Student: The target is a DNA helicase, with this sequence: MNDRETKAANAFKQRSLGRILIDFLETRRSGMSDSICLNRRGVQFWVEFKALEEWPKRASTCPMARCFEPGQIPFLRERIGWGGRGFVLAKIGTDWLLLNPMFDLFELNSRDLVEVASYAEGLDNIIQFLADLENK

The starting binder is a nanobody, numbered sequentially along its chain: QVQLVESGGGLVQAGGSLRLSCAASGFTVSDYFMAWYRQAPGKQRELVAAITSSGKAIYADFVKGRFTISRGNAKNTVYLQMNSLSVEDTAVYYCATGLKGYPDSAYSYWGQGTQVTVSS

This is the structural model for those sequences.
């Protein structure tokens, strides 16, 4: 993770203390997500963190066009395809988005990206959603 | 009142085609993202395709090249053209939307589903 992503991941960890157990992976295969998480209901999920300083100024720009290393999205999609759970948690400026990696996120402009976000209105709402995930 | 009504499902032989329709009322389909999901017995509901308000079509990896999502704004309807169907495509298909602007009461509207059965 770069410095901006590390700050976002630490903010998520601090705000989720006691509700979500987070292990940041120190040694990873290429493309493996930044973290494996567990909520108090025993649900495991993978989180890939992304962070941008600001939203692009042009409406046609795709904010996440160059955000992903090769293998990062395929890793999450494989876990989801096997019945697991995986998310991209993006901080763009002061906005937090919980994103579904099954969407081609790199091809979405800012408006479309917000439209497809599972949650786009605050880190506490995202943490509540993740904390409430249930098996089945 | 928001409603989504799917139609066009049925029995089809492997290699065949179907066109699903999702008629919407209570909102204008071109103003919001619209999605098709499916659920096979014993499996989780999964994304098939979505179209954003700007017209950008998005597909799950397993359906790329075979399915096409589109919308007919005059009929306030979203379509899923499904070609080259296989037994693995057998599922109930749902139309869904999530209206923006409601993060505290973030909600999605779902249709009743339409059964697609692919025979070998």
């Amino acid at each position: 993770m770069n410095d901006r992503e590390t700050k976002a991941a630490n903010a998520f960890k601090q705000r989720s203390l006691g509700r979500i157990l987070i292990d940041f992976l120190e040694t990873r295969r290429s493309g493996m997500s930044d973290s494996i998480c567990l909520n108090r209901r025993g649900v495991q999920f993978w989180v890939e963190f992304k962070a941008l300083e600001e939203w692009p100024k042009r409406a046609s720009t795709c904010p996440m066009a160059r955000c992903f290393e090769p293998g990062q999205i395929p890793f999450l999609r494989e876990r989801i395809g096997w019945g697991g759970r995986g998310f991209v948690l993006a901080k763009i400026g002061t906005d937090w988005l919980l994103l579904n990696p099954m969407f081609d996120l790199f091809e979405l402009n800012s408006r479309d990206l917000v439209e497809v976000a599972s949650y786009a209105e605050g880190l506490d709402n995202i943490i509540q959603f993740l904390a409430d995930l249930e098996n089945k | 009142q928001v409603q989504l009504v799917e139609s066009g499902g049925g029995l089809v032989q492997a290699g065949g085609s179907l066109r699903l329709s999702c008629a919407a009322s209570g909102f204008t389909v071109s103003d919001y993202f619209m999605a098709w999901y499916r659920q096979a017995p014993g499996k989780q509901r999964e994304l098939v395709a979505a179209i954003t308000s700007s017209g950008k079509a998005i597909y799950a990896d397993f359906v790329k090249g075979r399915f096409t999502i589109s919308r007919g704004n005059a009929k306030n309807t979203v379509y899923l053209q499904m070609n080259s169907l296989s037994v693995e495509d057998t599922a109930v298909y749902y139309c869904a939307t999530g209206l923006k602007g409601y993060p505290d009461s973030a909600y999605s509207y779902w249709g009743q589903g339409t059964q697609v059965t692919v025979s070998s």

Tutor: Every structure and every change in binding discussed here is predicted, and none is measured.

Student: What does S53I do in the binder's CDR2?

Tutor: It is expected to hurt badly. In the starting design, our reference, Ser53 hydrogen-bonds to the target's Arg111 and Glu115, and also makes a backbone hydrogen bond with Glu115. The isoleucine candidate cannot be placed reliably on the target. A likely reason is that a branched hydrocarbon cannot stand in for a hydroxyl among these charged residues.

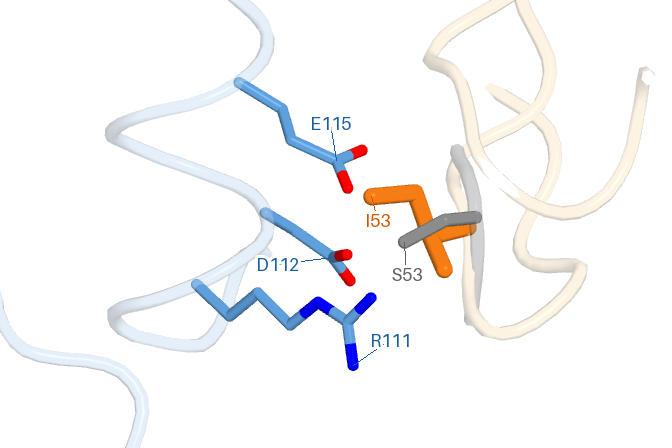
S53I is laid onto the reference pose near target Arg111, Asp112 and Glu115, with the old side chain gray, the new one orange and target residues blue. Dashes in these pictures mark polar contacts in a single prediction; the text goes by what most predictions agree on, which may be fewer bonds.

Student: How about F33G, in CDR1?

Tutor: That candidate underperforms the reference in silico. The binder's Phe33 rests against target Glu115, and with glycine the binding arrangement becomes uncertain. Removing the side chain probably costs that packing and may also loosen the backbone.

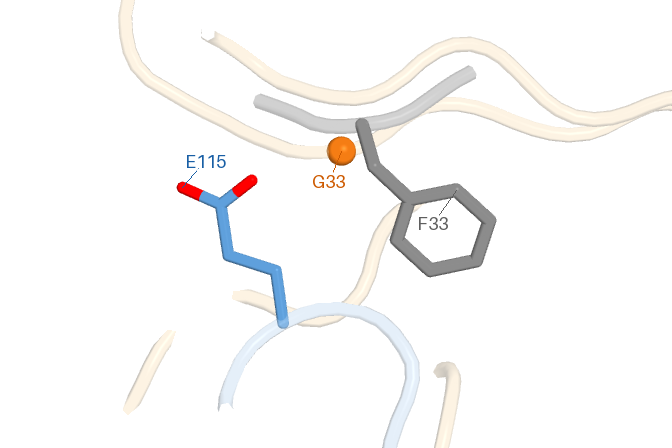
F33G is shown beside the target's Glu115.

Student: What happens with S54P in CDR2?

Tutor: The predicted effect is strongly negative. Binder Ser54 hydrogen-bonds to target Asp112, while the proline candidate yields no dependable complex. Proline has neither a hydroxyl nor a backbone NH to offer a carboxylate, and its ring may distort the turn.

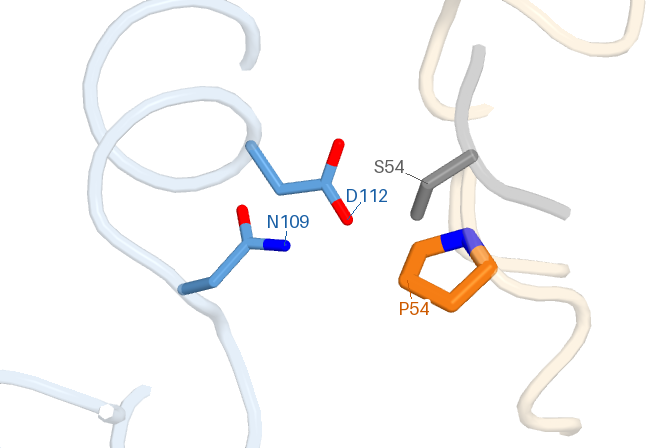
S54P appears with target residues Asn109 and Asp112.

Student: And histidine at binder position 33, F33H?

Tutor: It underperforms by a wide margin in silico. Phe33's contact with target Glu115 gives way to a complex too uncertain to interpret. Histidine keeps a flat ring but is more polar, which suggests that a ring alone does not satisfy this position.

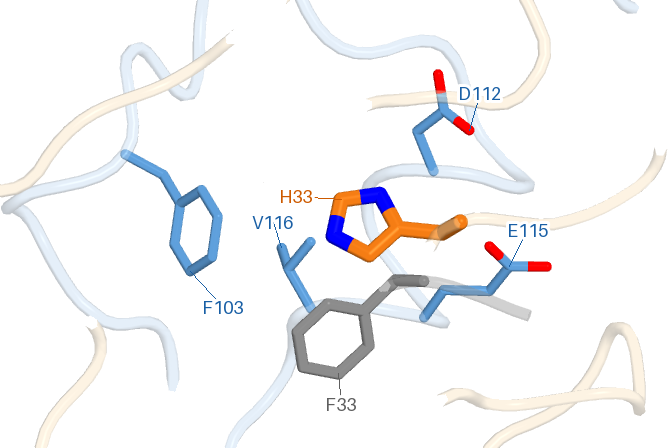
F33H is drawn among the target's Phe103, Asp112, Glu115 and Val116.

Student: How does S53F compare with the reference?

Tutor: It is expected to hurt. A phenyl ring cannot reproduce the serine hydroxyl's hydrogen bonding at target Arg111 and Glu115, and no trustworthy placement emerges. The penalty is smaller than with isoleucine, so bulk alone probably does not explain it.

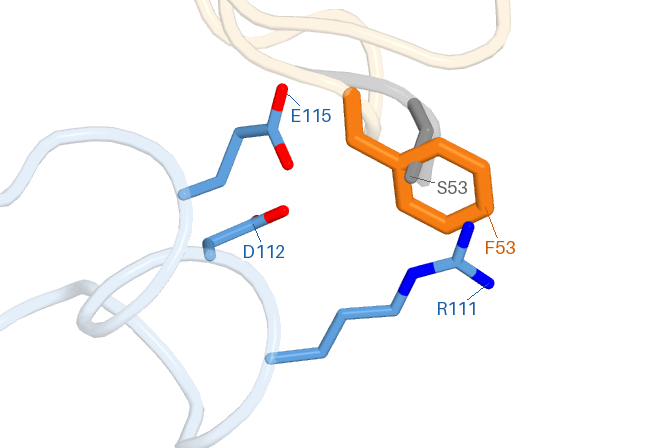
S53F is shown with target Arg111, Asp112 and Glu115.

Student: What about I58L, further along CDR2?

Tutor: This candidate outperforms the reference in silico and takes its place. Like isoleucine, Leu58 lies against the target's Phe103 and Leu108, and now the binder's Ala50 also meets that phenylalanine. Moving the side chain's branch point may let the binder settle more closely onto this hydrophobic patch.

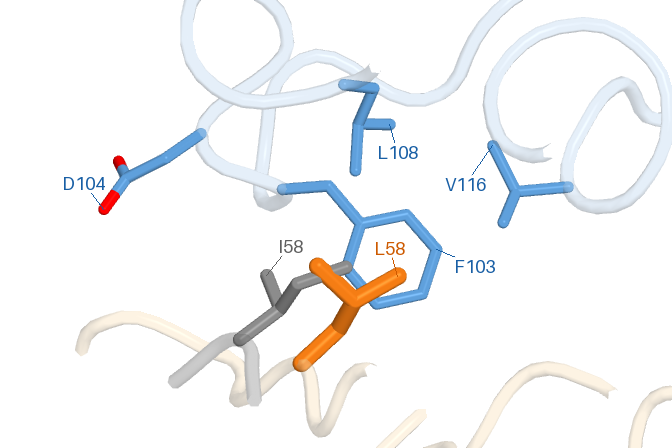
I58L appears alongside target Phe103, Asp104, Leu108 and Val116.

Student: With Leu58 in place, what does P103L do in the binder's CDR3?

Tutor: The predicted effect is neutral, so proline stays. Binder Pro103 has no consistent target contact, and leucine only grazes the target's Ala117, Ser118 and Tyr119. Binder Tyr102 gains packing against target Glu121, with no evident net benefit.

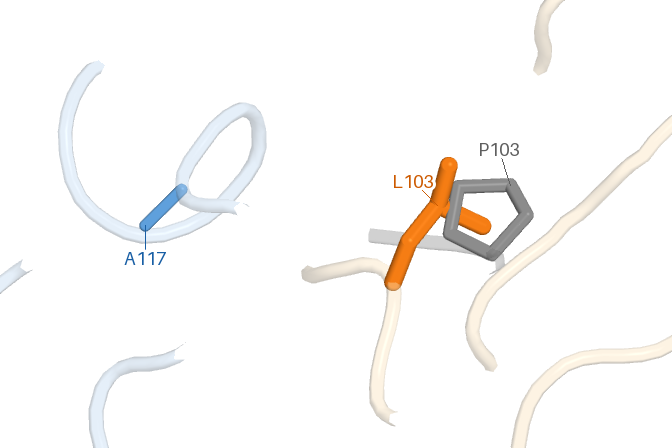
The binder's P103L is shown near target Ala117.

Student: And A106G, in the same loop?

Tutor: Its predicted effect is negative. Neither alanine nor glycine keeps in contact with the target, so the contacts do not explain this. Extra flexibility in CDR3 is one possibility.

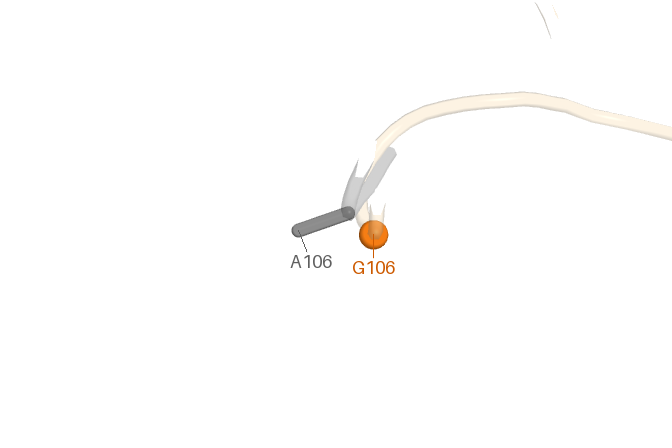
A106G is shown with the reference binder laid onto the new pose and no target residue near enough to draw.

Student: What comes of Y59E in CDR2?

Tutor: It is expected to help, and it joins I58L in the reference. Tyr59 only brushes target Met102, and Glu59 brushes target Met102 and Phe103. The clearer changes are in the framework: binder Gln44 gains a hydrogen bond to the backbone of target Glu134, while binder Asp61 packs against target Arg77 and forms a backbone-to-backbone hydrogen bond with Met102. Binder Ala50 loses its contact with target Phe103. The benefit seems indirect, perhaps a shift in how the nanobody sits.

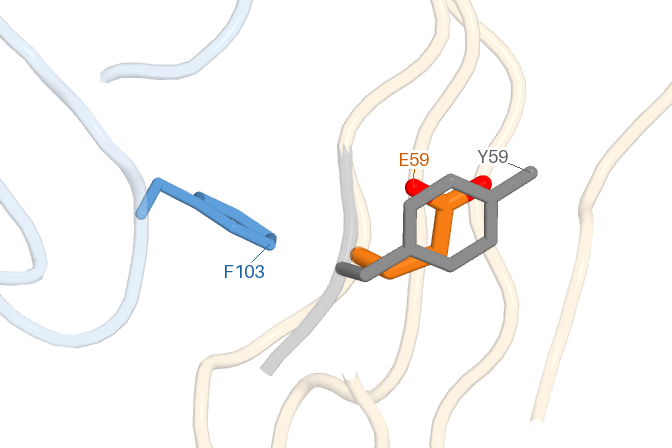
Y59E is drawn with the target's Phe103.

Student: How does F33V fare on that background?

Tutor: The predicted effect is positive, and Val33 is carried forward. In the reference, Phe33 touches target Glu115 and Val116, whereas valine keeps only Glu115. However, binder Ala50 regains target Phe103, and binder Lys56 now reaches target Asp112. A compact hydrophobic side chain may preserve useful packing while letting its neighbours move closer.

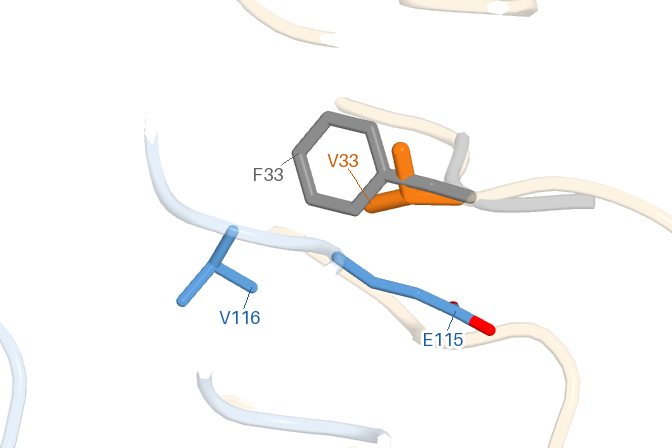
F33V appears next to target Glu115 and Val116.

Student: What is the result for K56N in CDR2?

Tutor: It underperforms severely in silico. Lys56 lies along the target's Glu107, Leu108 and Asp112 and forms a salt bridge with Glu107. Asparagine trades all of that for a hydrogen bond to Asp112. It is probably a poor substitute because it lacks both the reach and the positive charge.

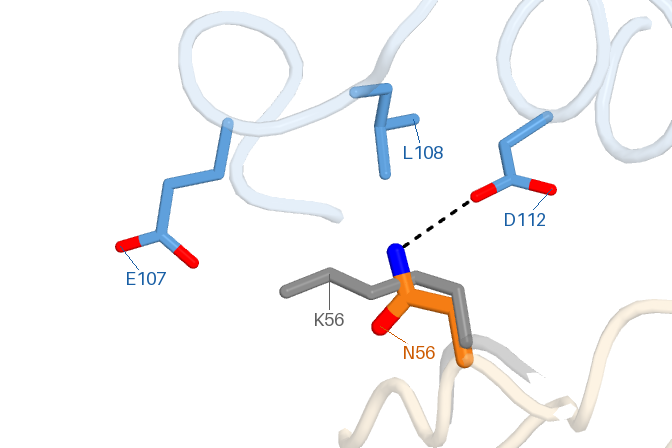
K56N is shown with target Glu107, Leu108 and Asp112.

Student: What about Y32R, in CDR1?

Tutor: It performs about level with the reference in silico and is not kept. Tyr32 has no stable contact with the target, and arginine only skims target Glu115. A positive charge apparently adds little when it merely sits near an acidic surface.

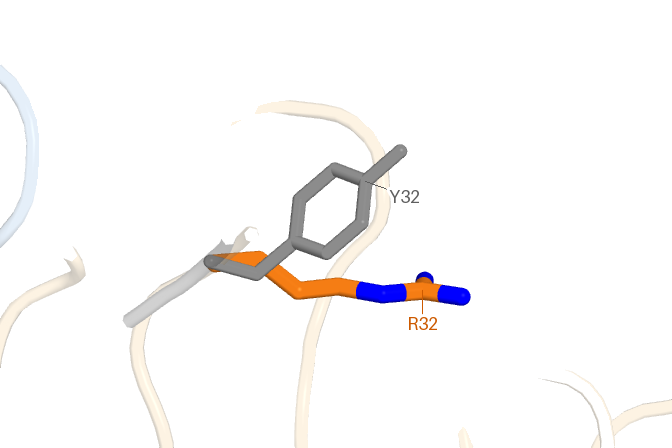
Y32R is shown with no target residue close enough to include.

Student: And lysine at binder position 53, S53K?

Tutor: That mutation is expected to hurt. Lys53 retains the backbone hydrogen bond with target Glu115 and packs against that residue, but serine's other hydrogen bonds, to target Arg111 and Glu115, disappear. Together with isoleucine and phenylalanine, this points to a need for a small, well-placed hydroxyl.

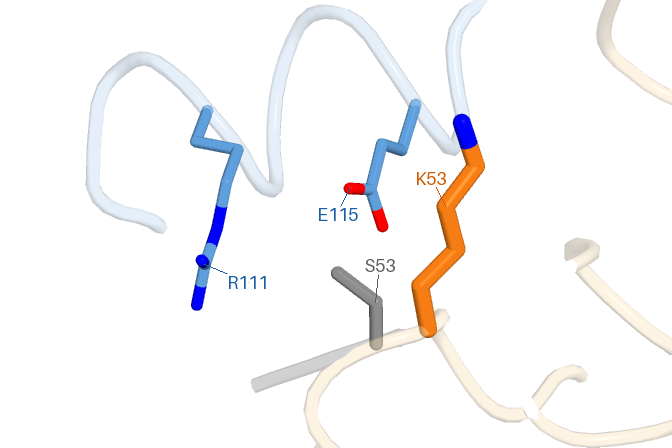
S53K is drawn beside target Arg111 and Glu115.

Student: Where does K56Y come out?

Tutor: Its predicted effect is large and negative. Tyrosine still lies against target Glu107 and Leu108 and hydrogen-bonds to Glu107, but it loses the salt bridge and the contact with target Asp112. Since both neutral replacements form hydrogen bonds and both fare poorly, lysine's charge is likely what matters.

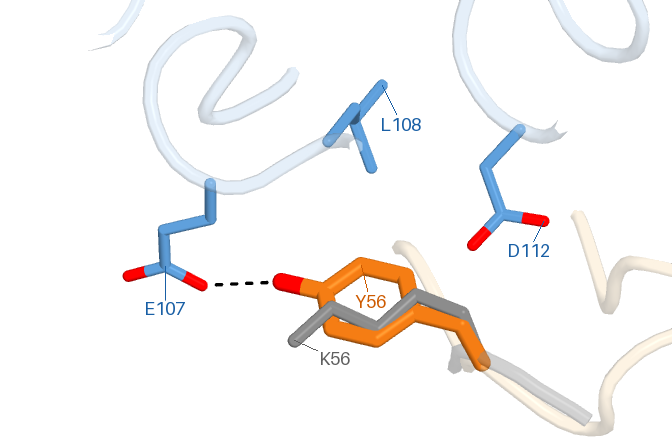
K56Y appears with the target's Glu107, Leu108 and Asp112.

Student: What does P103L do now that the reference carries Glu59 and Val33?

Tutor: Here it outperforms the reference in silico and is retained. Where proline has no lasting contact, binder Leu103 makes a backbone-to-backbone hydrogen bond with target Glu115. Leucine has the backbone NH that proline lacks, which may allow this. Nearby, binder Lys100 gains a salt bridge with target Glu121, and binder Tyr102 packs against target Ala120 and hydrogen-bonds to Glu121. The same mutation is neutral on the earlier background, so its value appears to depend on Y59E, F33V or both.

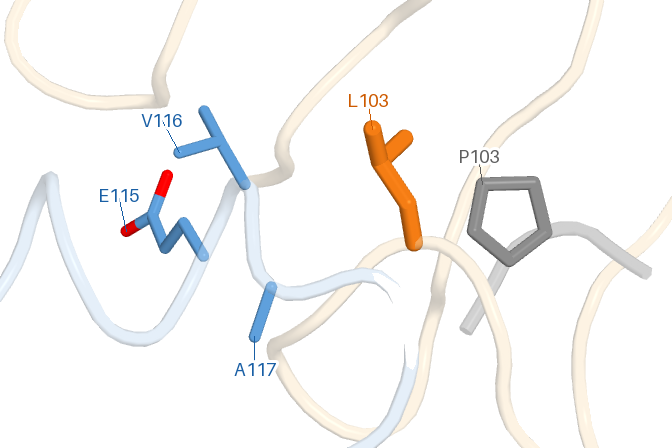
The binder's P103L is shown with target Glu115, Val116 and Ala117.

Student: How about the next binder residue, with D104Y?

Tutor: It is expected to make little difference, and the reference keeps aspartate. Either side chain makes only glancing contact with target Ser118 and Tyr119. The candidate loses the salt bridge from binder Lys100 to target Glu121 and the packing of binder Tyr102 against target Tyr119, so those contacts may be dispensable.

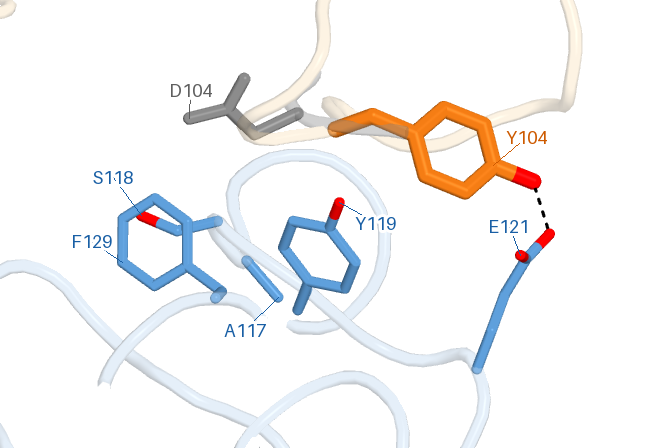
The binder's D104Y is drawn with target Ala117, Ser118, Tyr119, Glu121 and Phe129.

Student: What does V33M do in CDR1?

Tutor: It underperforms in silico, so valine stays. Methionine still contacts target Glu115, but binder Thr52 no longer does. The longer side chain may hold CDR2 slightly away, which would also fit valine's advantage over phenylalanine.

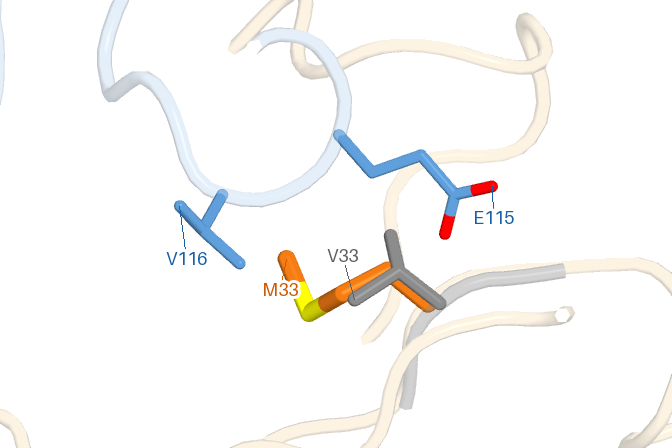
V33M appears beside target Glu115 and Val116.

Student: And Y102F, in CDR3?

Tutor: The predicted effect is roughly nil, and tyrosine is kept. Binder Tyr102 lies against target Glu115, Tyr119, Ala120 and Glu121 and hydrogen-bonds to Glu121. Phenylalanine retains only the packing with Glu115 and Glu121. The hydroxyl seems to add little, perhaps because its hydrogen bond merely replaces one with water.

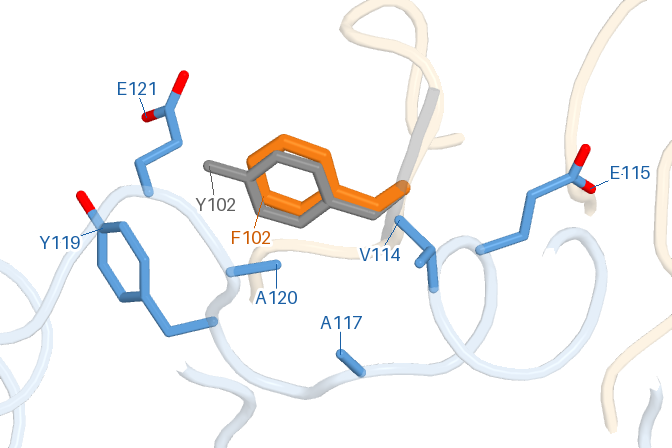
Y102F is shown among target Val114, Glu115, Ala117, Tyr119, Ala120 and Glu121.

Student: Which candidate ranks highest overall?

Tutor: The one carrying F33V+I58L+Y59E+P103L, which far outperforms the start in silico and has a confidently predicted interface. Its sequence is: QVQLVESGGGLVQAGGSLRLSCAASGFTVSDYVMAWYRQAPGKQRELVAAITSSGKALEADFVKGRFTISRGNAKNTVYLQMNSLSVEDTAVYYCATGLKGYLDSAYSYWGQGTQVTVSS

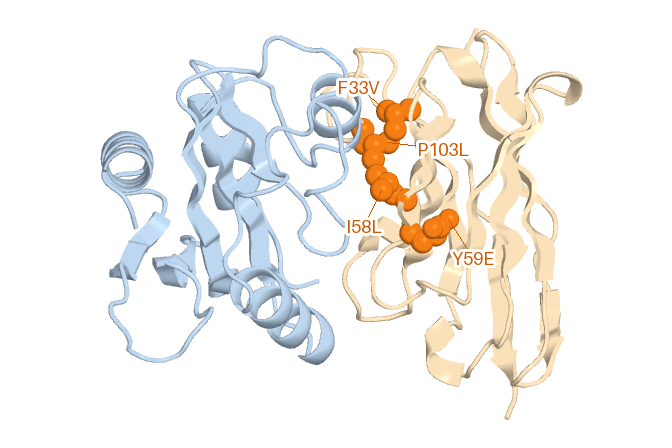
The whole final complex is shown with the target pale blue, the binder pale orange and the side chains that differ from the start as orange spheres.

Student: So what does this target want from a binder?

Tutor: The predictions favor a CDR2 that meets the target's charged helix, at Arg111, Asp112 and Glu115, with small hydroxyl side chains: Thr52, Ser53 and Ser54. Beside them, they favor a positive Lys56 for target Glu107 and a hydrophobic Leu58 for target Phe103, Leu108 and Val116. Binder position 33 does best with compact, nonpolar valine.

With Val33 and Glu59 present, they also favor leucine over proline at binder position 103, where the backbone bonds to target Glu115, next to an aromatic ring at 102. The framework contributes in the model too, though no candidate tests these positions: binder Leu47 and Phe62 cover target Phe103 and Met102, binder Asp61 and Lys64 form salt bridges with target Arg77 and Asp104, and binder Gln44 hydrogen-bonds to target Arg85.

On the binder, the predictions argue against larger side chains at 53, proline at 54, neutral replacements at 56, glycine, histidine or methionine at 33, and glycine at 106.